How does a small helical protein hold on to a surface where oily side chains lie among charged ones? It has to cover the former without stranding the latter away from water. That is the problem posed by this site on a YbaB/EbfC DNA-binding family protein from Tsukamurella. Every structure and binding outcome here is computed, not measured.

Target sequence: MLDQAVEVRELLARVQGTGTSARGDVRVTVGLGGRLTGVVIAGRAGELSGEALSAEIMTAASLAEKAAAREVHSIATEFYPDLDFWDQYTDPSTGEAAR

Starting binder, 85 residues: MSSSSSSGLSVSEALKEFAKALLEHLKKKLKGNPKDIEIVEKVLEDVTRDGKADFESAIKLAKELNDELLEKILELVEAILKAAA

Here is the predicted structure of the unmutated complex.
């Protein structure tokens, strides 16, 4: 487990989560701390009201954060499989791998 | 009773749980090393209560004990908690 700590730290530093809005008009990327690292807005999104565009961004950001949290969990369970706490974060919806 | 099902996926919460789980696991690995365990227990108490700890002092003590595992895990935990802040 000692030799893994440096590798885990490097892998965690590169964690990114990506989320796409329901219409596909907005893609958001977040980093390890949940910090926004990228936003891509398709040209079609220019037809949305400001209020509708804001909702698309918030949806994409929420999905991006969930993806990043899943990657953190994946790294932790791969390198430290004896950590019991991670079993509760494997599947927030169903017990069968989210499907 | 269902408020916990879908809202527990924040990156910050995942990082904090990882940090705490690492410290608890480290305590088990350091059986028979009471000074090393004392360092981990202090850090775990501080992290649990305050969300932070004096990692600079803890790492210095780990180096004085020549406990490389303790030193490296404390460095990892510090990095995790900084990212979660």
């Amino acid at each position: 487990m000692l030799d893994q700590a440096v590798e885990v730290r490097e892998l965690l530093a590169r964690v990114q989560g990506t989320g796409t809005s329901a219409r596909g008009d907005v893609r958001v990327t977040v980093g390890l701390g949940g910090r926004l690292t990228g936003v891509v807005i398709a040209g079609r999104a220019g037809e949305l009201s400001g209020e509708a565009l804001s909702a698309e961004i918030m949806t994409a950001a929420s999905l991006a954060e969930k993806a990043a949290a899943r990657e953190v969990h994946s790294i932790a369970t791969e390198f430290y499989p004896d950590l019991d706490f991670w079993d509760q974060y494997t599947d927030p919806s169903t017990g069968e791998a989210a499907r | 009773m269902s408020s916990s099902s879908s809202s527990g996926l924040s990156v910050s919460e995942a990082l904090k749980e990882f940090a705490k789980a690492l410290l608890e696991h480290l305590k088990k690995k350091l059986k028979g090393n009471p000074k090393d365990i004392e360092i981990v227990e202090k850090v775990l108490e501080d992290v649990t209560r305050d969300g932070k700890a004096d990692f600079e002092s803890a790492i210095k003590l780990a180096k004085e004990l020549n406990d490389e595992l303790l030193e490296k895990i404390l460095e990892l935990v510090e990095a995790i908690l900084k990212a979660a802040a």

Each mutant carries swaps in the binder and is compared with the working design, the best so far.

## Mutant 1

Binder Phe18 nestles among target Val8, Leu12, Ala76, Tyr80, Leu83 and Trp86; binder Leu76 lies against target Ala5, Val8 and Arg9. How does Phe18Leu+Leu76Ala look for binding?

Prediction: Very poor; binding deteriorates sharply.

No reliable bound arrangement emerges. Both swaps shrink nonpolar side chains, probably leaving gaps, though their effects cannot be separated.

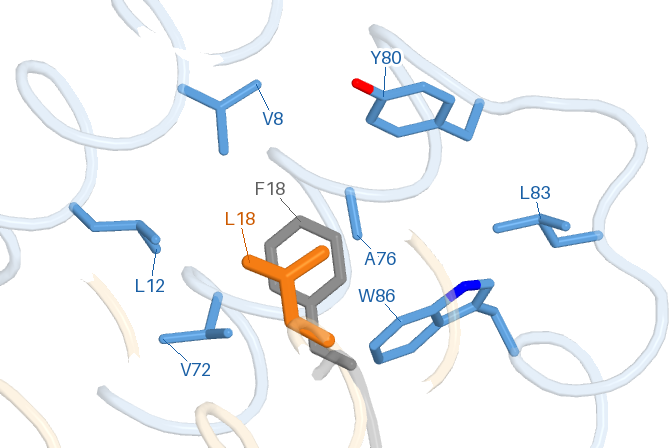
Phe18Leu near target Val8, Tyr80 and Trp86, with the old side chain gray, the new orange and target residues blue. Each close-up shows one of several predicted models, with close polar atoms joined by dashes; only those that persist from model to model count as bonds in the text.

## Mutant 2

Binder Ala14 grazes target Ala69, Val72 and Trp86, and binder Ala83 touches target Leu32. Imagine Ala14Val+Ala83Gly: how would its affinity compare?

Prediction: Lower than the working design's.

Val14 presses against those three neighbors and target Tyr89, but Gly83 loses its contact. The binder shifts, drawing its Phe18 away from target Val8 and Leu12. Glycine may loosen the helix end, or valine may displace the binder.

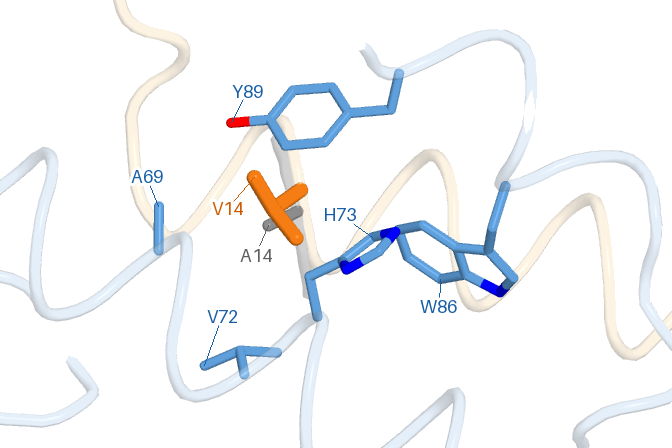
Ala14Val with target Ala69, Val72, Trp86 and Tyr89.

## Mutant 3

Binder Leu22 rests on target Tyr80, and binder Glu68 on target Leu2. What should we expect from Leu22Asp+Glu68Tyr?

Prediction: Binding is likely much impaired.

The complex has no trustworthy structure. Burying aspartate against an aromatic ring would be costly, though the bulky tyrosine could also contribute.

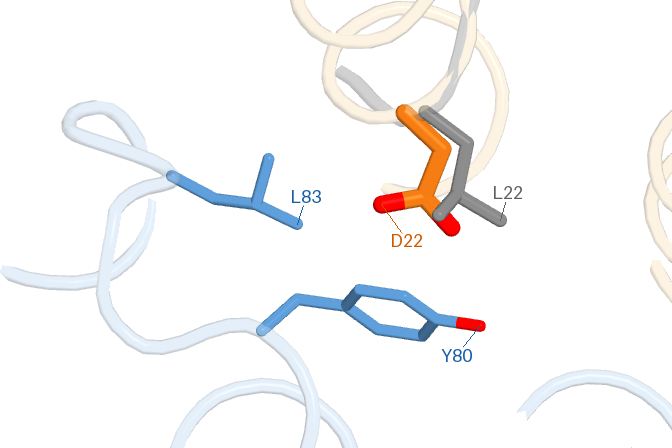
Leu22Asp, laid onto the earlier pose, with target Tyr80 and Leu83.

## Mutant 4

Binder Ala21 touches target Leu83 and Phe85, beside binder Leu22 on target Tyr80. Would Ala21Ser+Leu22His hurt the binder's grip?

Prediction: Yes, it would weaken it greatly.

The binder's placement becomes uncertain. Both swaps present polar groups to a greasy patch, which probably cannot replace the water they give up.

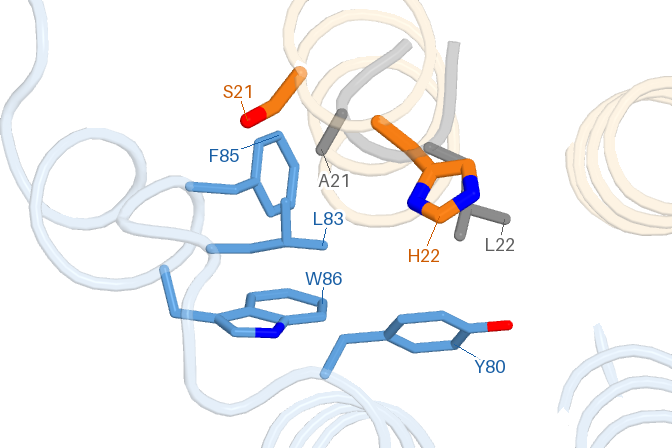
Ala21Ser+Leu22His with target Tyr80, Leu83 and Phe85.

## Mutant 5

Binder Phe18 fills its hydrophobic pocket, while binder Ala79 meets target Arg9. Is Phe18Met+Ala79Val better, worse or the same for binding?

Prediction: Worse.

Met18 keeps only target Ala76, and Val79 just brushes Arg9. A flexible chain seems a poor substitute for a broad ring, although valine, less comfortable in helices, may add to the loss.

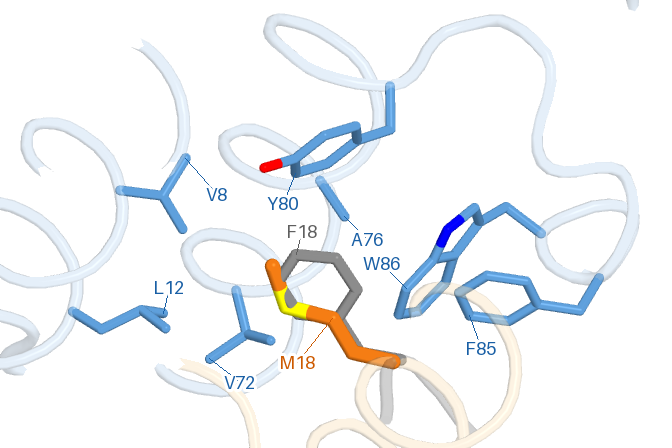
Phe18Met with target Val8, Ala76, Tyr80 and Trp86.

## Mutant 6

Again binder Phe18 starts in its pocket, and binder Glu68 lies against target Leu2. With Phe18Met+Glu68Phe, does the binder become less sticky?

Prediction: Yes, far less sticky.

No dependable docking remains. Losing the ring at 18 is a plausible cause, but both mutants with an aromatic at 68 also fare badly.

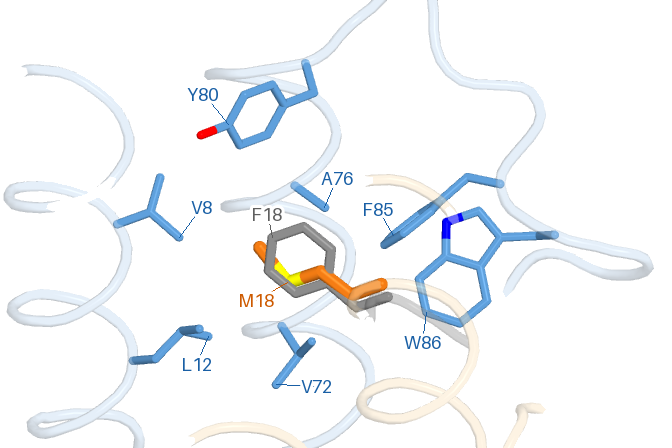
Phe18Met with target Val8, Leu12, Tyr80 and Phe85.

## Mutant 7

Binder Val11 sits among target Leu32, Glu65, Ala68 and Ala69, its backbone hydrogen-bonded to Glu65. Binder Leu69 touches target Leu2. How does Val11Lys+Leu69Met look?

Prediction: Very poor, with much weaker binding.

The binder finds no convincing position. Despite nearby Glu65, lysine probably suits this tight, largely nonpolar recess badly; methionine's share is unknown.

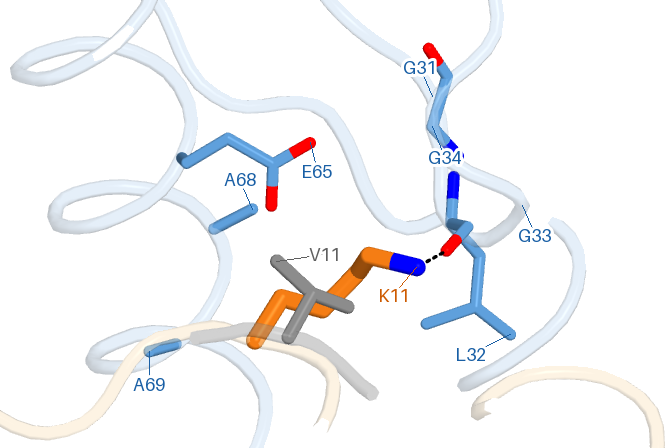
Val11Lys with target Leu32, Glu65, Ala68 and Ala69.

## Mutant 8

Binder Ser7, in a loop, has no lasting partner, and binder Ala14 skims target Ala69, Val72 and Trp86. How would the affinity of Ser7Asp+Ala14Val compare?

Prediction: Higher than the working design's.

Asp7 forms a salt bridge with target Lys66, and Val14 settles against target Val72. Either could help. Since Val14 also appears in mutant 2, that loss may owe more to Gly83. This becomes the working design.

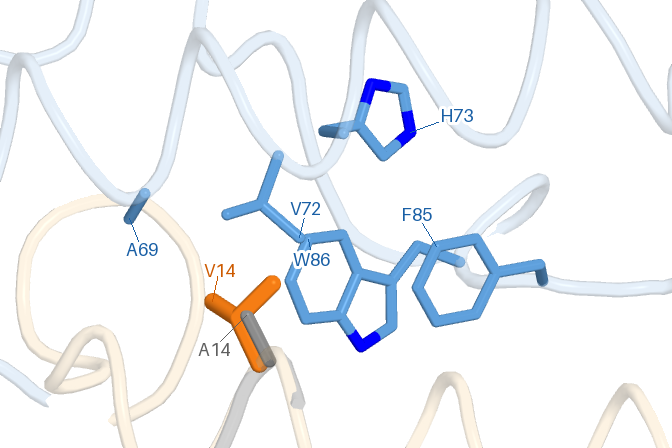
Ala14Val with target Ala69, Val72 and His73.

## Mutant 9

Binder Phe18 now contacts target Val8, Ala76, Tyr80, Leu83 and Phe85; binder Leu76 contacts target Ala5, Val8, Arg9 and Tyr80. What is the expected outcome of Phe18Asn+Leu76Ile?

Prediction: Likely severely impaired binding.

There is no credible complex to inspect. Small, polar asparagine probably leaves the pocket unfilled, and isoleucine's different branching may compound that.

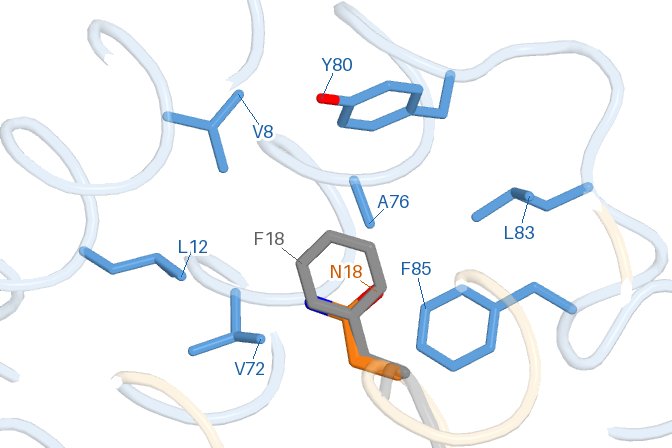
Phe18Asn, laid onto the earlier pose, with target Val8, Tyr80, Leu83 and Phe85.

## Mutant 10

Binder Ser4 has no regular contact, and binder Ala79 touches only target Arg9. Would Ser4Ile+Ala79Met hurt the grip?

Prediction: No, it would improve it.

Met79 reaches across target Arg9, Leu12 and Ala13, while Ile4 stays unengaged. Binder Leu26 gains target Met1, and binder Ala83 a backbone hydrogen bond with target Arg35. Methionine's reach is the likelier explanation, though it is not tested alone. Both swaps are kept.

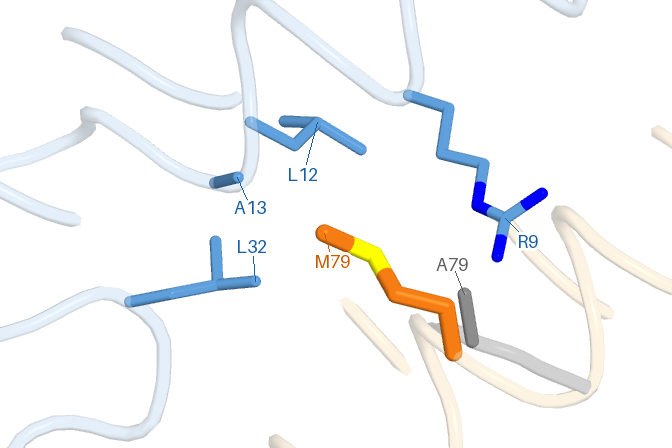
Ala79Met with target Arg9, Leu12 and Ala13.

## Mutant 11

Neither Lys16 nor Glu24 of the binder holds on to the target. Is Lys16Arg+Glu24Lys better, worse or the same?

Prediction: About the same.

Neither replacement finds a steady partner, which may be why even a charge reversal goes unnoticed. The working design stands.

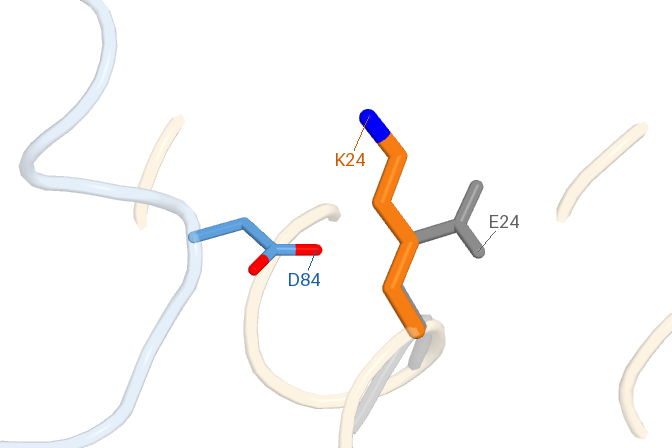
Glu24Lys with target Asp84.

## Mutant 12

Binder Ser6, like binder Lys16, makes no persistent contact. Does Ser6Val+Lys16Arg make the binder less sticky?

Prediction: No, it is about equally sticky.

Val6 touches target Ala69, Arg70, His73 and Tyr89, binder Asp7 pairs with Arg70, and Arg16 remains free. These contacts do not explain the flat result. Neither swap is kept.

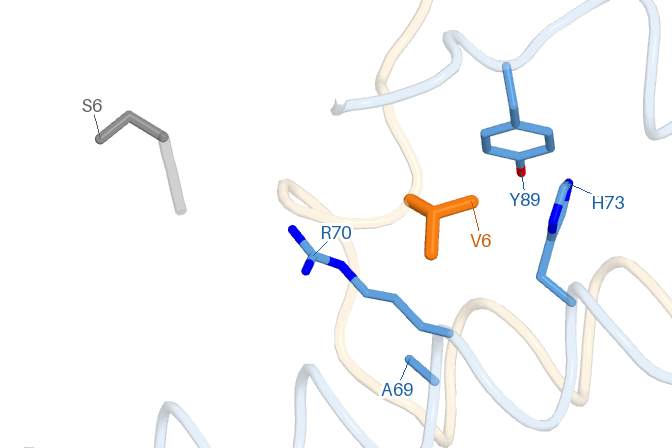
Ser6Val with target Ala69, Arg70, His73 and Tyr89, the old binder laid onto the new pose.

## Mutant 13

Binder Glu17 leans on target Phe85, while binder Glu24 is unpaired. How does Glu17Ile+Glu24Lys look for binding?

Prediction: Promising; binding improves.

Ile17 contacts target Phe85 and Trp86, and Lys24 forms a salt bridge with target Asp87. Binder Ile4 now reaches target Trp86 and Tyr89. Lys24 brings no evident gain in mutant 11, so replacing a charge beside aromatic rings may be what matters, perhaps also positioning the target loop for the bridge. Both swaps carry forward.

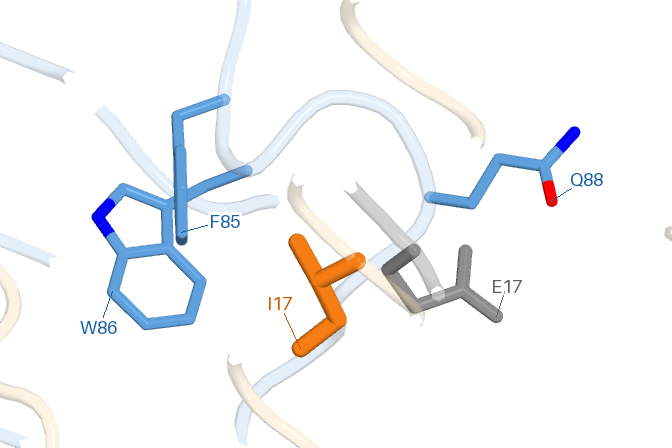
Glu17Ile with target Phe85, Trp86 and Gln88.

## Mutant 14

Binder Val11 fits against target Gly33, Glu65, Ala68 and Ala69; binder Leu69 touches target Met1 and Leu2. Imagine Val11Ile+Leu69Trp: how would its affinity compare?

Prediction: Lower than the working design's.

Ile11 trades Gly33 for Leu32 and keeps the backbone hydrogen bond, while Trp69 retains only Met1. The bridge to target Asp87 disappears. Extra bulk at either position may nudge the binder out of register.

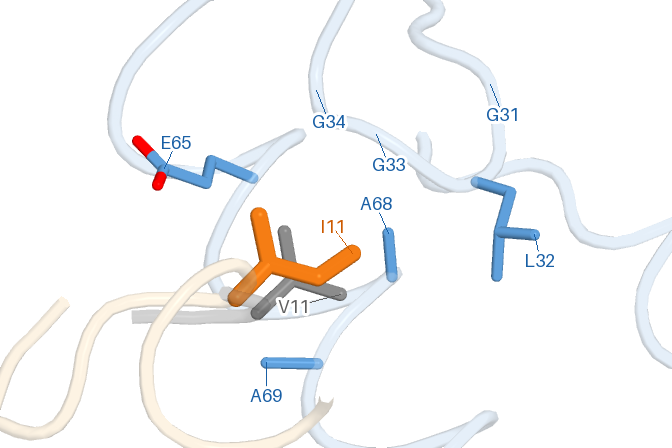
Val11Ile with target Leu32, Gly33, Glu65 and Ala68.

## Mutant 15

Binder Val11 occupies that same recess, and binder Ala83 touches target Leu32 and makes a backbone hydrogen bond with target Arg35. What should we expect from Val11Phe+Ala83Lys?

Prediction: Binding is likely greatly impaired.

Phe11 spreads onto target Leu32, Gly34 and Val72 but loses the hydrogen bond to Glu65. Lys83 loses its own hydrogen bond and brings positive charge close to Arg35. Crowding and repulsion could both contribute.

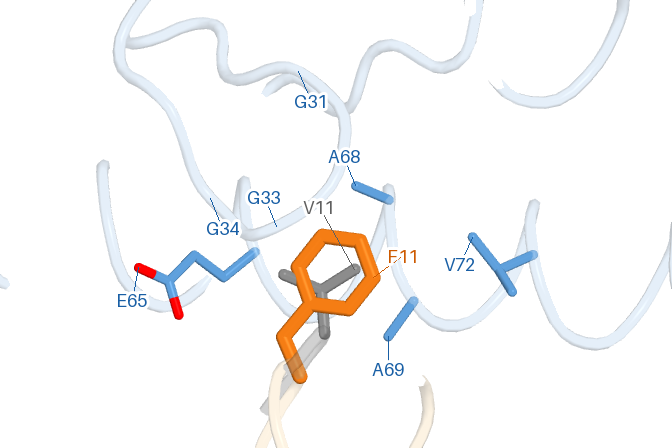
Val11Phe with target Gly33, Gly34, Glu65 and Val72.

## Mutant 16

Binder Ala21 touches target Leu83, and binder Leu76 covers target Ala5, Val8 and Arg9. Would Ala21Gln+Leu76Pro hurt the grip?

Prediction: Yes, severely.

Gln21 keeps Leu83, adds target Gln88 and hydrogen-bonds to the backbone of target Asp84, but the Asp87 bridge goes. Pro76 merely grazes Ala5. Proline lacks the backbone NH a helix needs, making it the likelier cause.

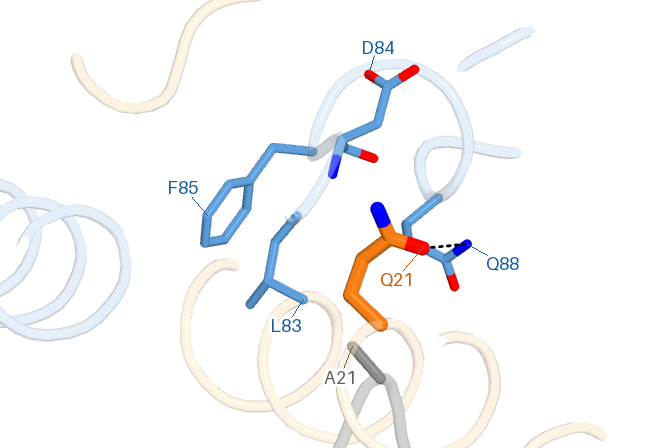
Ala21Gln with target Leu83, Asp84 and Gln88.

## What this target wants

The best design is mutant 13, carrying Ser4Ile+Ser7Asp+Ala14Val+Glu17Ile+Glu24Lys+Ala79Met. It is predicted to bind far better than the start, with a confidently modelled interface.

Final sequence: MSSISSDGLSVSEVLKIFAKALLKHLKKKLKGNPKDIEIVEKVLEDVTRDGKADFESAIKLAKELNDELLEKILELVEMILKAAA

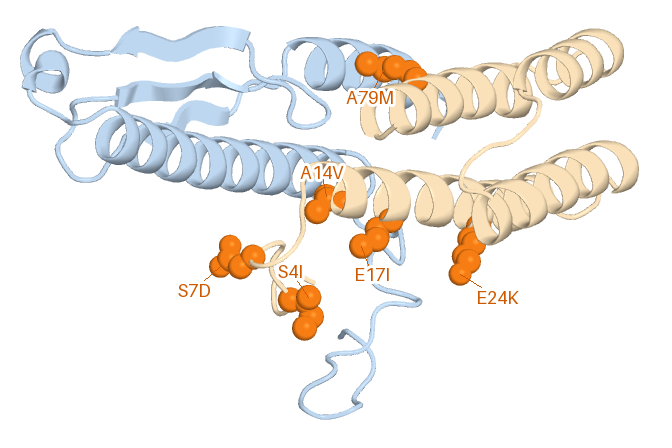
The final complex, target pale blue and binder pale orange, with side chains changed from the start as orange spheres.

The predictions favor a nonpolar core supplied by the binder's first and fourth helices. Keep Phe18 in the pocket around target Val8, Tyr80 and Leu83, compact Val11 near target Ala68 and Ala69, and Leu22 and Leu76 against target Tyr80 and Val8, respectively. Small alanines suit binder positions 21 and 83.

Around that core, they favor added hydrophobic reach: binder Val14 on target Val72, Ile17 and Ile4 on target Trp86, and Met79 across target Leu12. At the rim, they favor complementary charges, with binder Asp7 finally facing target Arg70 and binder Lys24 facing target Asp87.

They argue against shrinking binder residues 18 and 76, polar groups at 22, bulk or charge at 11, positive charge beside target Arg35, and proline within a helix. Because every swap comes paired with another, these preferences for single positions remain inferences.